The target was ferrous iron transport protein A from Thermoanaerobacterales. Its site consisted of an exposed strand edge and the helices beside it, and the binder was a 93-residue minibinder. Every structure and binding outcome here was computed, and none was checked by experiment.

The target sequence: MGENTIINLIELKENREGEIVLIKAGRAATQRLNEMGLVPGTKVKLVRKGPLRGPVELEVRNSHLVIGYGLASKIYVKIV

The starting binder: MKKEKEIELPSGEKATLTLERLDPKNPNAYALTFRVKGGRIIFLYDDEKGALEMIKEAFKNVLKNPEFIKKLKDIDDINSILKNIDKLYEELQ

This is the structural model for those sequences.
């Protein structure tokens, strides 16, 4: 079964951790994410999701990150 | 390009707002950083119509959760922040 199944960040459940596998965003957005520590191999915790395609709120290290639905849909994680 | 503004909220709390255009060719790609003494929150929207308005709406909802932000529950503080986000946006144009 797919315990190593890669899912889109928007599919991660609230209060669950995921490990970043791939970011398919544009160059500028990817660079900004990388500067904040979101790189492949980084664990993130999904704190909250807004309803109906709302933004995704993450905790990564000591930062609180709110990512729009569109950008979040370009980030892929595996469940840890 | 980015613009930054230091503000003093009606509650007396000092904050820094930074609004950055992530892609000069994309009018819908922004990062907003809100910093206070206790921490920071970064909003990142890429290629999303109405990104600024969505950032402002997300800001209103986030203020209810992180421990370092809970003392900023005053509606006057929230309105001051939203007004200054608009000013930063105009300065980026």
């Amino acid at each position: 079964m797919g315990e190593n199944t890669i899912i889109n960040l928007i599919e991660l459940k609230e209060n669950r951790e995921g490990e970043i596998v791939l970011i398919k965003a544009g160059r500028a957005a990817t660079q900004r994410l990388n500067e904040m520590g979101l790189v492949p191999g980084t664990k993130v915790k999904l704190v909250r999701k807004g309803p109906l395609r709302g933004p995704v709120e993450l905790e990564v290290r000591n930062s609180h990150l709110v990512i729009g639905y569109g950008l979040a849909s370009k980030i892929y994680v595996k469940i840890v | 390009m980015k613009k930054e503004k230091e503000i003093e909220l009606p509650s007396g709390e000092k904050a820094t707002l930074t609004l950055e255009r992530l892609d000069p060719k994309n009018p819908n790609a922004y990062a907003l950083t809100f910093r206070v003494k206790g921490g920071r929150i970064i909003f990142l929207y890429d290629d999303e119509k109405g990104a600024l308005e969505m950032i402002k709406e997300a800001f209103k909802n986030v203020l209810k959760n992180p421990e370092f932000i809970k003392k900023l529950k005053d509606i006057d503080d929230i309105n001051s922040i939203l007004k200054n986000i608009d000013k930063l946006y105009e300065e980026l144009q």

In the starting model, the binder's fourth strand paired with the target backbone at His64, Val66 and Gly68. Binder side chains also reached Arg32, Met36, Leu71 and Lys74 on the target's helices. Each design was made from the best binder so far, the baseline, and compared with it.

The first design was Tyr45Ser, and if this replacement were made, binding would probably be badly compromised. Binder Tyr45, on the fourth strand, had rested against target Gly68, and with serine no reliable complex emerged. Glycine leaves backbone exposed, which a broad ring can plausibly cover better than a small side chain.

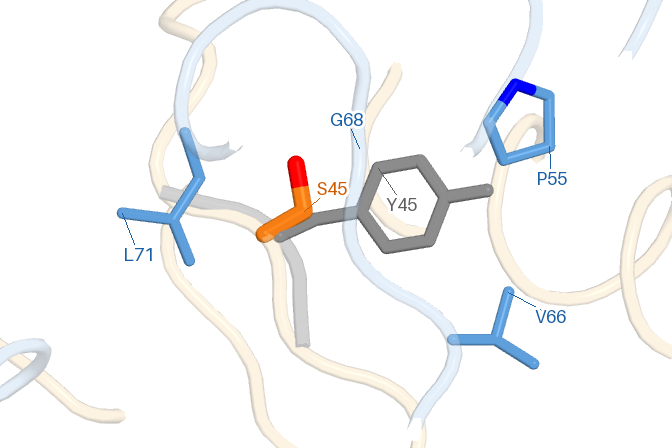
Tyr45Ser, with the old side chain gray, the new one orange, and target Pro55, Val66, Gly68 and Leu71 blue. Here and below, any dashes link polar atoms that lie close in one sampled model; some don't hold up in repeat predictions, and the text doesn't count them.

With Ala31Trp+Phe43Ile, predicted engagement of the target waned sharply. Binder Ala31, on the third strand, had grazed target Arg32, while Phe43, on the fourth, had lain against target Val66. The variant could not be placed with confidence. Tryptophan may have been too bulky, but the two replacements were not separated.

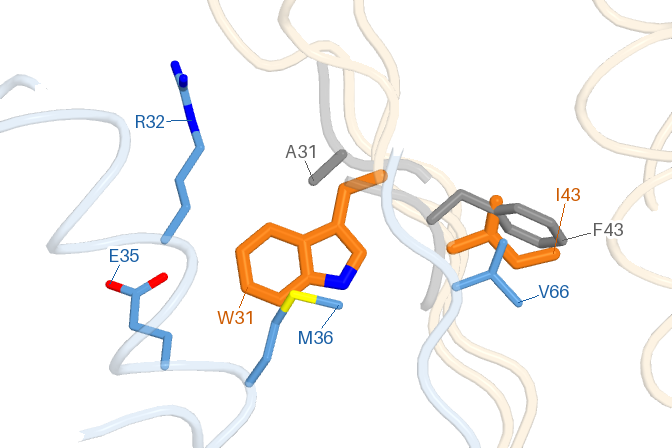
Ala31Trp+Phe43Ile beside target Arg32, Glu35, Met36 and Val66.

For Leu44Ala+Asp46Val, the expected effect on affinity was strongly detrimental. Binder Leu44, on the fourth strand, had touched target Arg32, Leu33, Met36 and Leu71, and Asp46, in the following loop, had formed a salt bridge with target Lys74. Bulk and charge were removed together, and either loss might have explained why the binder found no dependable position.

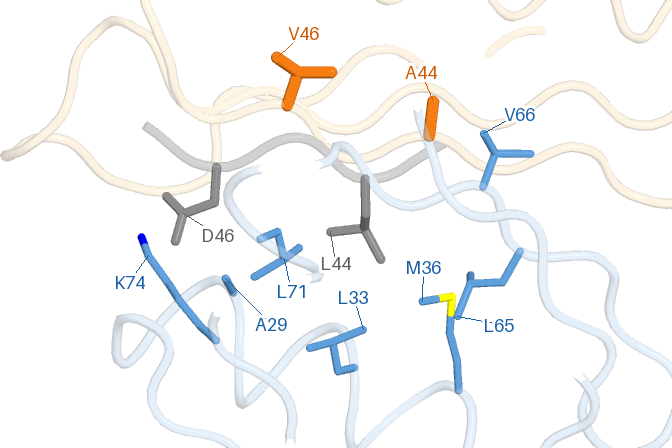
Leu44Ala+Asp46Val laid onto the earlier design's pose, near target Leu33, Met36, Leu71 and Lys74.

There was reason to expect that Tyr45Leu+Glu48Arg made binding much weaker. The binder gave up its ring over target Gly68, along with a loop glutamate that had hydrogen-bonded to the backbone of target Gly70. The resulting complex was too uncertain to show which mattered more.

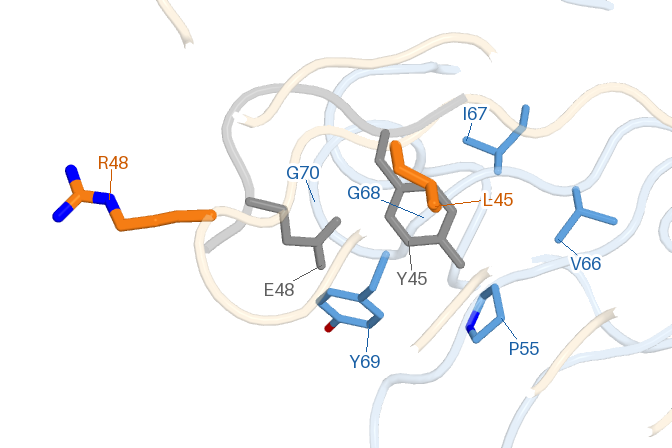
Tyr45Leu+Glu48Arg with target Pro55, Gly68, Tyr69 and Gly70.

The Tyr45Val+Ala58Leu variant was predicted to bind far less tightly than the baseline. Ala58, in the binder's first helix, had only brushed target Pro55 and Val66, and no trustworthy arrangement showed where leucine would go. Losing Tyr45 was becoming a common thread, although crowding at position 58 remained possible.

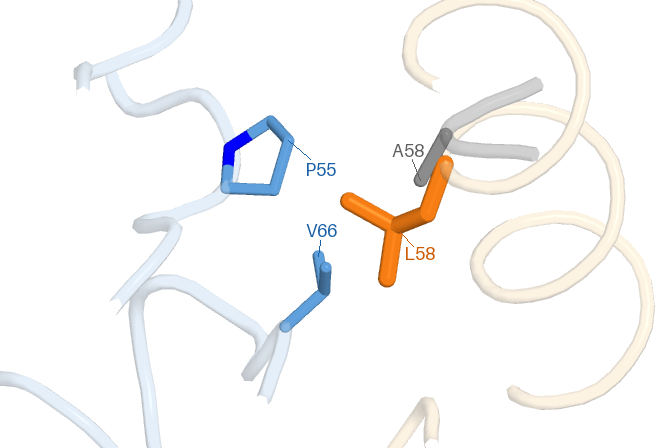
Ala58Leu near target Pro55 and Val66.

For Leu44Ala alone, the computed verdict was improved binding. Alanine kept the backbone hydrogen bonds to target Val66 and Gly68 while shedding leucine's side-chain contacts. Binder Asp46 gained a hydrogen bond to the backbone of target Leu71, and binder Pro66 left target His64. Perhaps the smaller residue let the strand settle better. This design became the baseline, and it pointed to Asp46Val as the damaging half of the earlier pair.

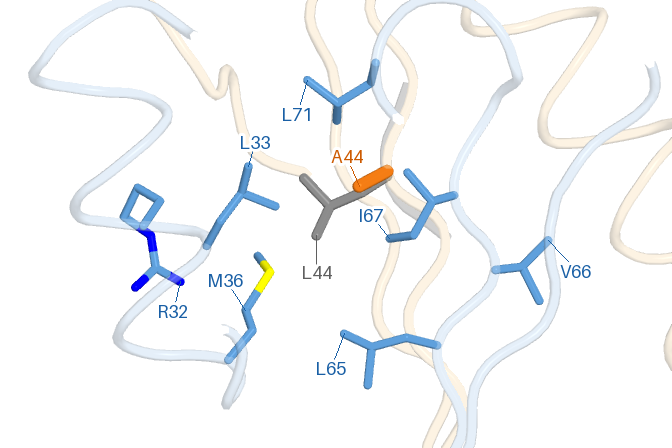
Leu44Ala among target Arg32, Leu33, Met36, Val66 and Leu71.

If Phe43Ile were added, binding would probably be about the same. Isoleucine covered target Val66 as the ring had. Binder Glu20, Ala31 and Arg40 picked up contacts with target Met36, while binder Ile41 lost target His64. The replacement was not kept, but it cast suspicion on the tryptophan that had accompanied it before.

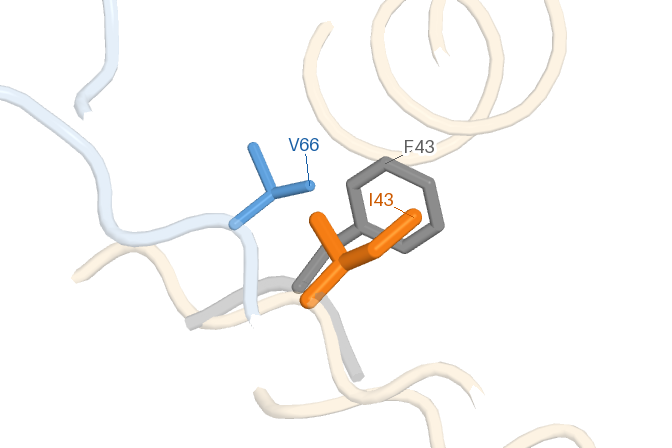
Phe43Ile next to target Val66.

Modelled engagement by the Ile42Thr+Tyr45Leu variant fell steeply. Binder Ile42, within the paired strand, had nestled against target Met36 and Leu65, a greasy patch presumably less suited to threonine's hydroxyl. With Tyr45 also gone and no convincing complex, the blame could not be divided.

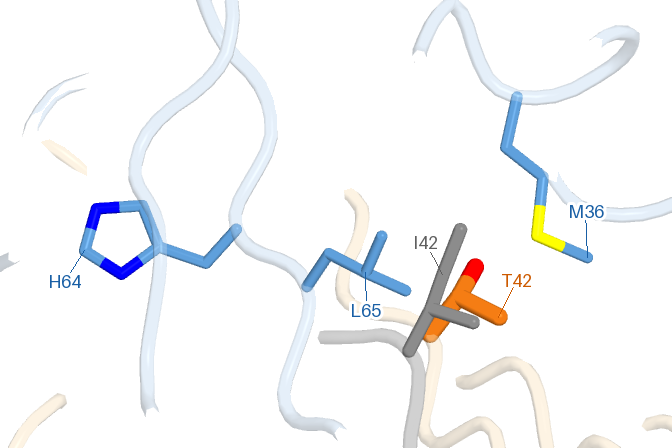
Ile42Thr with target Met36, His64 and Leu65.

The predicted effect of Asp46His on affinity was severely detrimental. Histidine still touched target Leu71, but lost both the hydrogen bond to its backbone and the salt bridge to target Lys74. A compact, negatively charged hydrogen-bond acceptor seemed to matter here, which also fitted the result with valine.

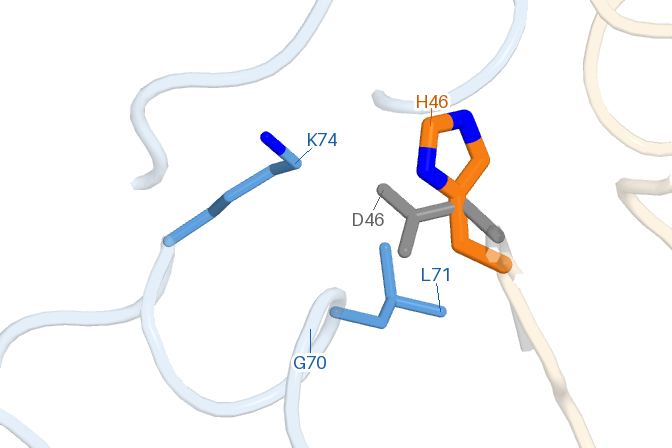
Asp46His beside target Gly70, Leu71 and Lys74.

Pro24Asp+Ile42Arg gave grounds to expect far weaker binding. Pro24, in a binder loop, had leaned on target Ala28, and binder Ile42 on target Met36 and Leu65. Both replacements put charge at nonpolar contacts, and no clear binding mode remained. Burying arginine was a likely cost, though it was not tested alone.

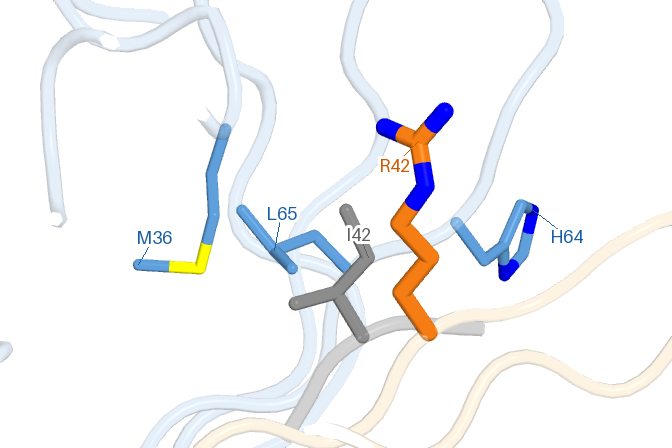
Ile42Arg near target Met36, His64 and Leu65.

The Glu20Met+Val62Leu variant was predicted to bind more tightly than the baseline. On the binder's second strand, methionine traded a salt bridge with target Arg32 for packing against it, as arginine's long hydrocarbon stem allows. In the binder's first helix, Val62 had skimmed target Glu57 and Val66, whereas leucine reached target His64. Binder Ala31 also met target Met36. Either replacement could have supplied the gain, and both were carried forward.

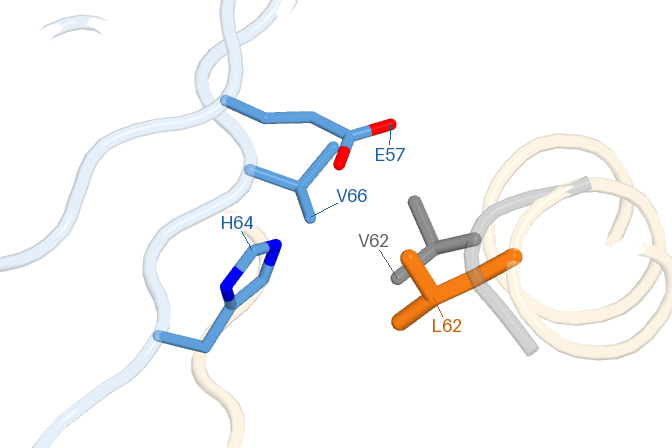
Val62Leu with target Glu57, His64 and Val66.

For Thr33Ile+Phe43Ile, the computed call was an improvement in binding. Thr33, on the binder's third strand, had made no lasting contact, but isoleucine there reached target Met36, while binder Ile43 stayed on target Val66. Binder Arg40 gained backbone pairing with target Asn62, and binder Ile41 lost target His64. Since Phe43Ile had been neutral on an earlier baseline, the added nonpolar cover for Met36 was the likelier cause. Both replacements entered the baseline.

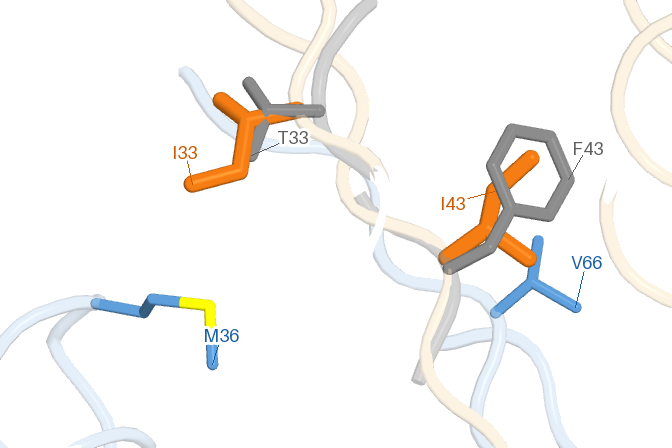
Thr33Ile+Phe43Ile beside target Met36 and Val66.

If Ala31Tyr were introduced, binding would probably suffer greatly. Alanine had touched target Met36, and tyrosine touched target Arg32 as well. Some contacts appeared elsewhere, but binder Ile33 came off Met36, and binder Leu22 and Arg40 lost hydrogen bonds to the target backbone at Ala29 and Met36. The ring may have wedged its neighbours out of place, as tryptophan might have done.

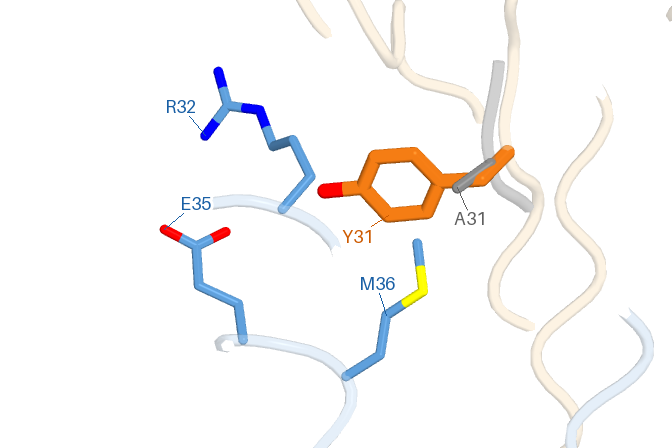
Ala31Tyr with target Arg32, Glu35 and Met36.

With Val36Ser, predicted engagement persisted essentially unchanged. This position on the binder's third strand had no stable contact with the target as either residue, which probably explained the indifference. The baseline kept valine.

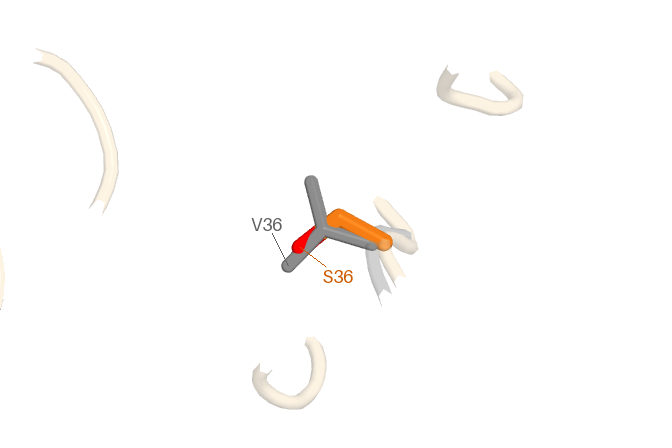
Val36Ser, with no target residue close enough to be drawn.

For Ala31Ile+Tyr45Leu, the expected effect on affinity was heavily detrimental. Binder Ile31 added contact with target Arg32, and Leu45 lay against target Pro55 where tyrosine had covered Gly68. Binder Arg40 lost its hydrogen bonds to target Met36 and Asn62. Both the extra bulk and the missing ring could have contributed.

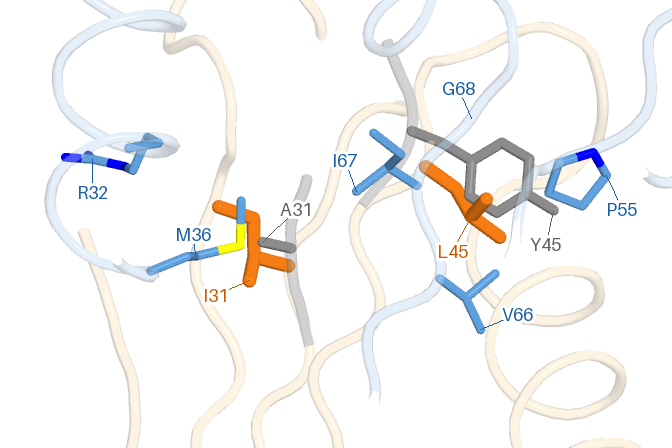
Ala31Ile+Tyr45Leu among target Arg32, Met36, Pro55 and Gly68.

There was reason to expect that Ala31Ile+Gly39Ala made binding weaker. Binder Ile31 still touched target Met36, while position 39, on the binder's fourth strand, lost a faint contact with target Asn62. Binder Leu22 exchanged its backbone bond to target Ala29 for packing, and Arg40 lost the same bonds as in the previous design. That repetition suggested crowding at position 31, without isolating it.

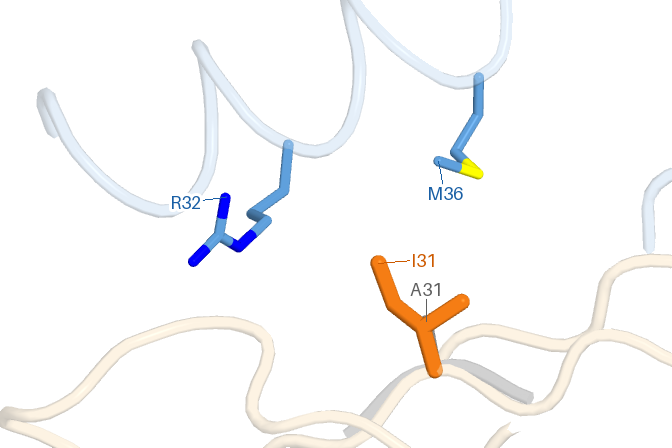
Ala31Ile near target Arg32 and Met36.

The Arg40Asn+Ala58Gly variant was modelled as binding far less tightly than the baseline. On the binder's fourth strand, asparagine preserved backbone pairing with target Asn62 and His64, but lost arginine's hydrogen bonds to target Ser63 and the Met36 backbone. Binder position 58 still just grazed target Val66. Asparagine was plausibly too short, although glycine might also have loosened the helix.

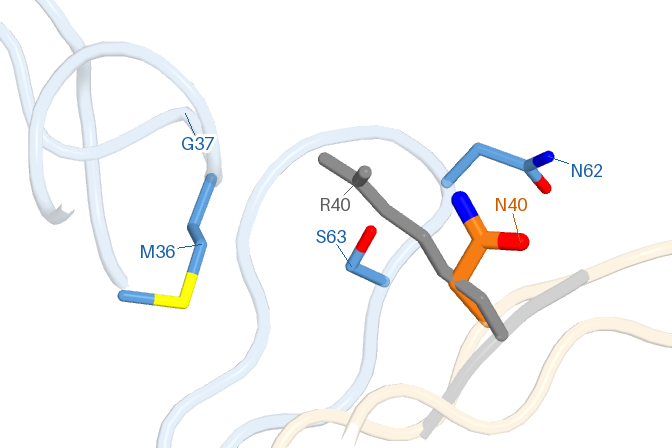
Arg40Asn with target Met36, Gly37, Asn62 and Ser63.

For Phe68Glu, the computed verdict was greatly weakened binding. Phe68, in a binder loop, had pressed against target His64, which glutamate hardly reached. The histidine ring apparently favored a broad, nonpolar partner over a flexible, charged one.

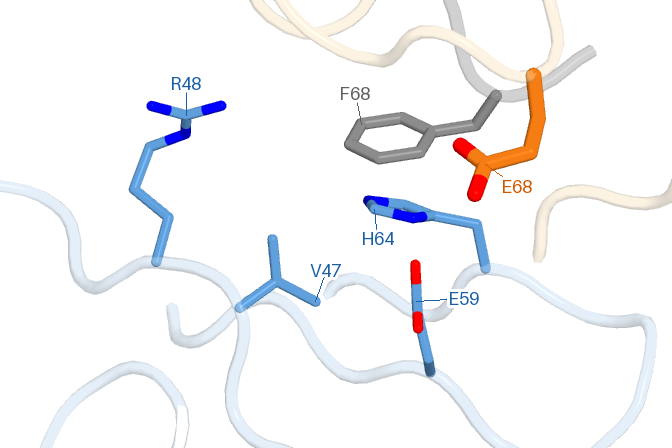
Phe68Glu beside target Val47, Arg48, Glu59 and His64.

If Ile42Thr+Ile43Phe were made, binding would probably be seriously compromised. Binder Thr42 kept its backbone pairing and its contact with target Met36 but lost target Leu65, while Phe43 stayed on target Val66. Binder Ile33 and Arg40 let go of Met36, and Arg40 of target Asn62. Because the two residues at position 43 had once performed alike, threonine was the stronger suspect.

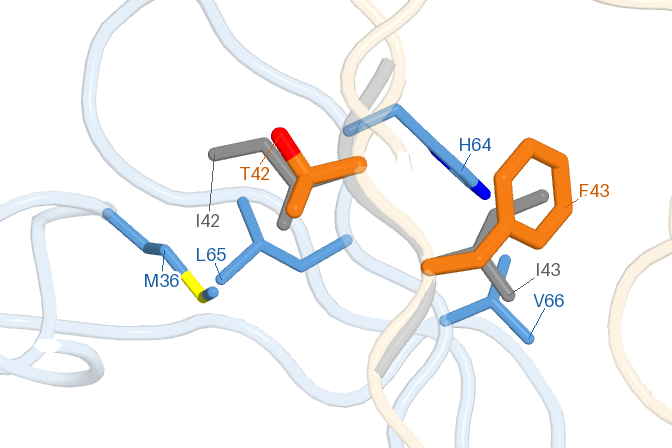
Ile42Thr+Ile43Phe with target Met36, His64, Leu65 and Val66.

The best design overall therefore carried Glu20Met+Thr33Ile+Phe43Ile+Leu44Ala+Val62Leu. Its interface was modelled with confidence, and it was predicted to bind far better than the starting binder.

Its sequence: MKKEKEIELPSGEKATLTLMRLDPKNPNAYALIFRVKGGRIIIAYDDEKGALEMIKEAFKNLLKNPEFIKKLKDIDDINSILKNIDKLYEELQ

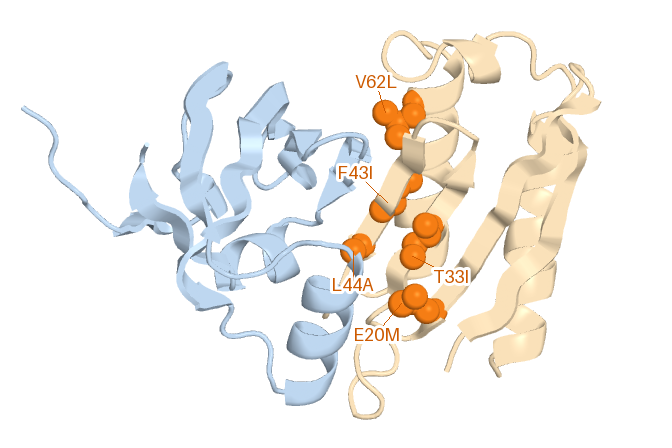
The whole final complex, with the target pale blue, the binder pale orange, and side chains that differ from the start as orange spheres.

What the predictions favored was a binder strand, positions 40 to 44, paired with the target backbone from Asn62 to Gly68. Along it they preferred a long hydrogen-bond donor, arginine, at 40, isoleucine at 42 against target Met36 and Leu65, a hydrophobic residue at 43 over target Val66, and a small alanine at 44. Just beyond, they favored tyrosine at 45 over target Gly68 and aspartate at 46 for target Leu71 and Lys74.

Around that strand, the models favored nonpolar cover: binder Met20 on target Arg32, Ile33 on target Met36, and Leu62 and Phe68 on target His64, though of these only Phe68 was tested alone. They argued against enlarging binder Ala31, putting polarity or charge at 42, shortening Arg40, and removing the charge at 46 or the rings at 45 and 68. Added bulk was predicted to be a poor bargain whenever it came at the cost of hydrogen bonds to the target's backbone.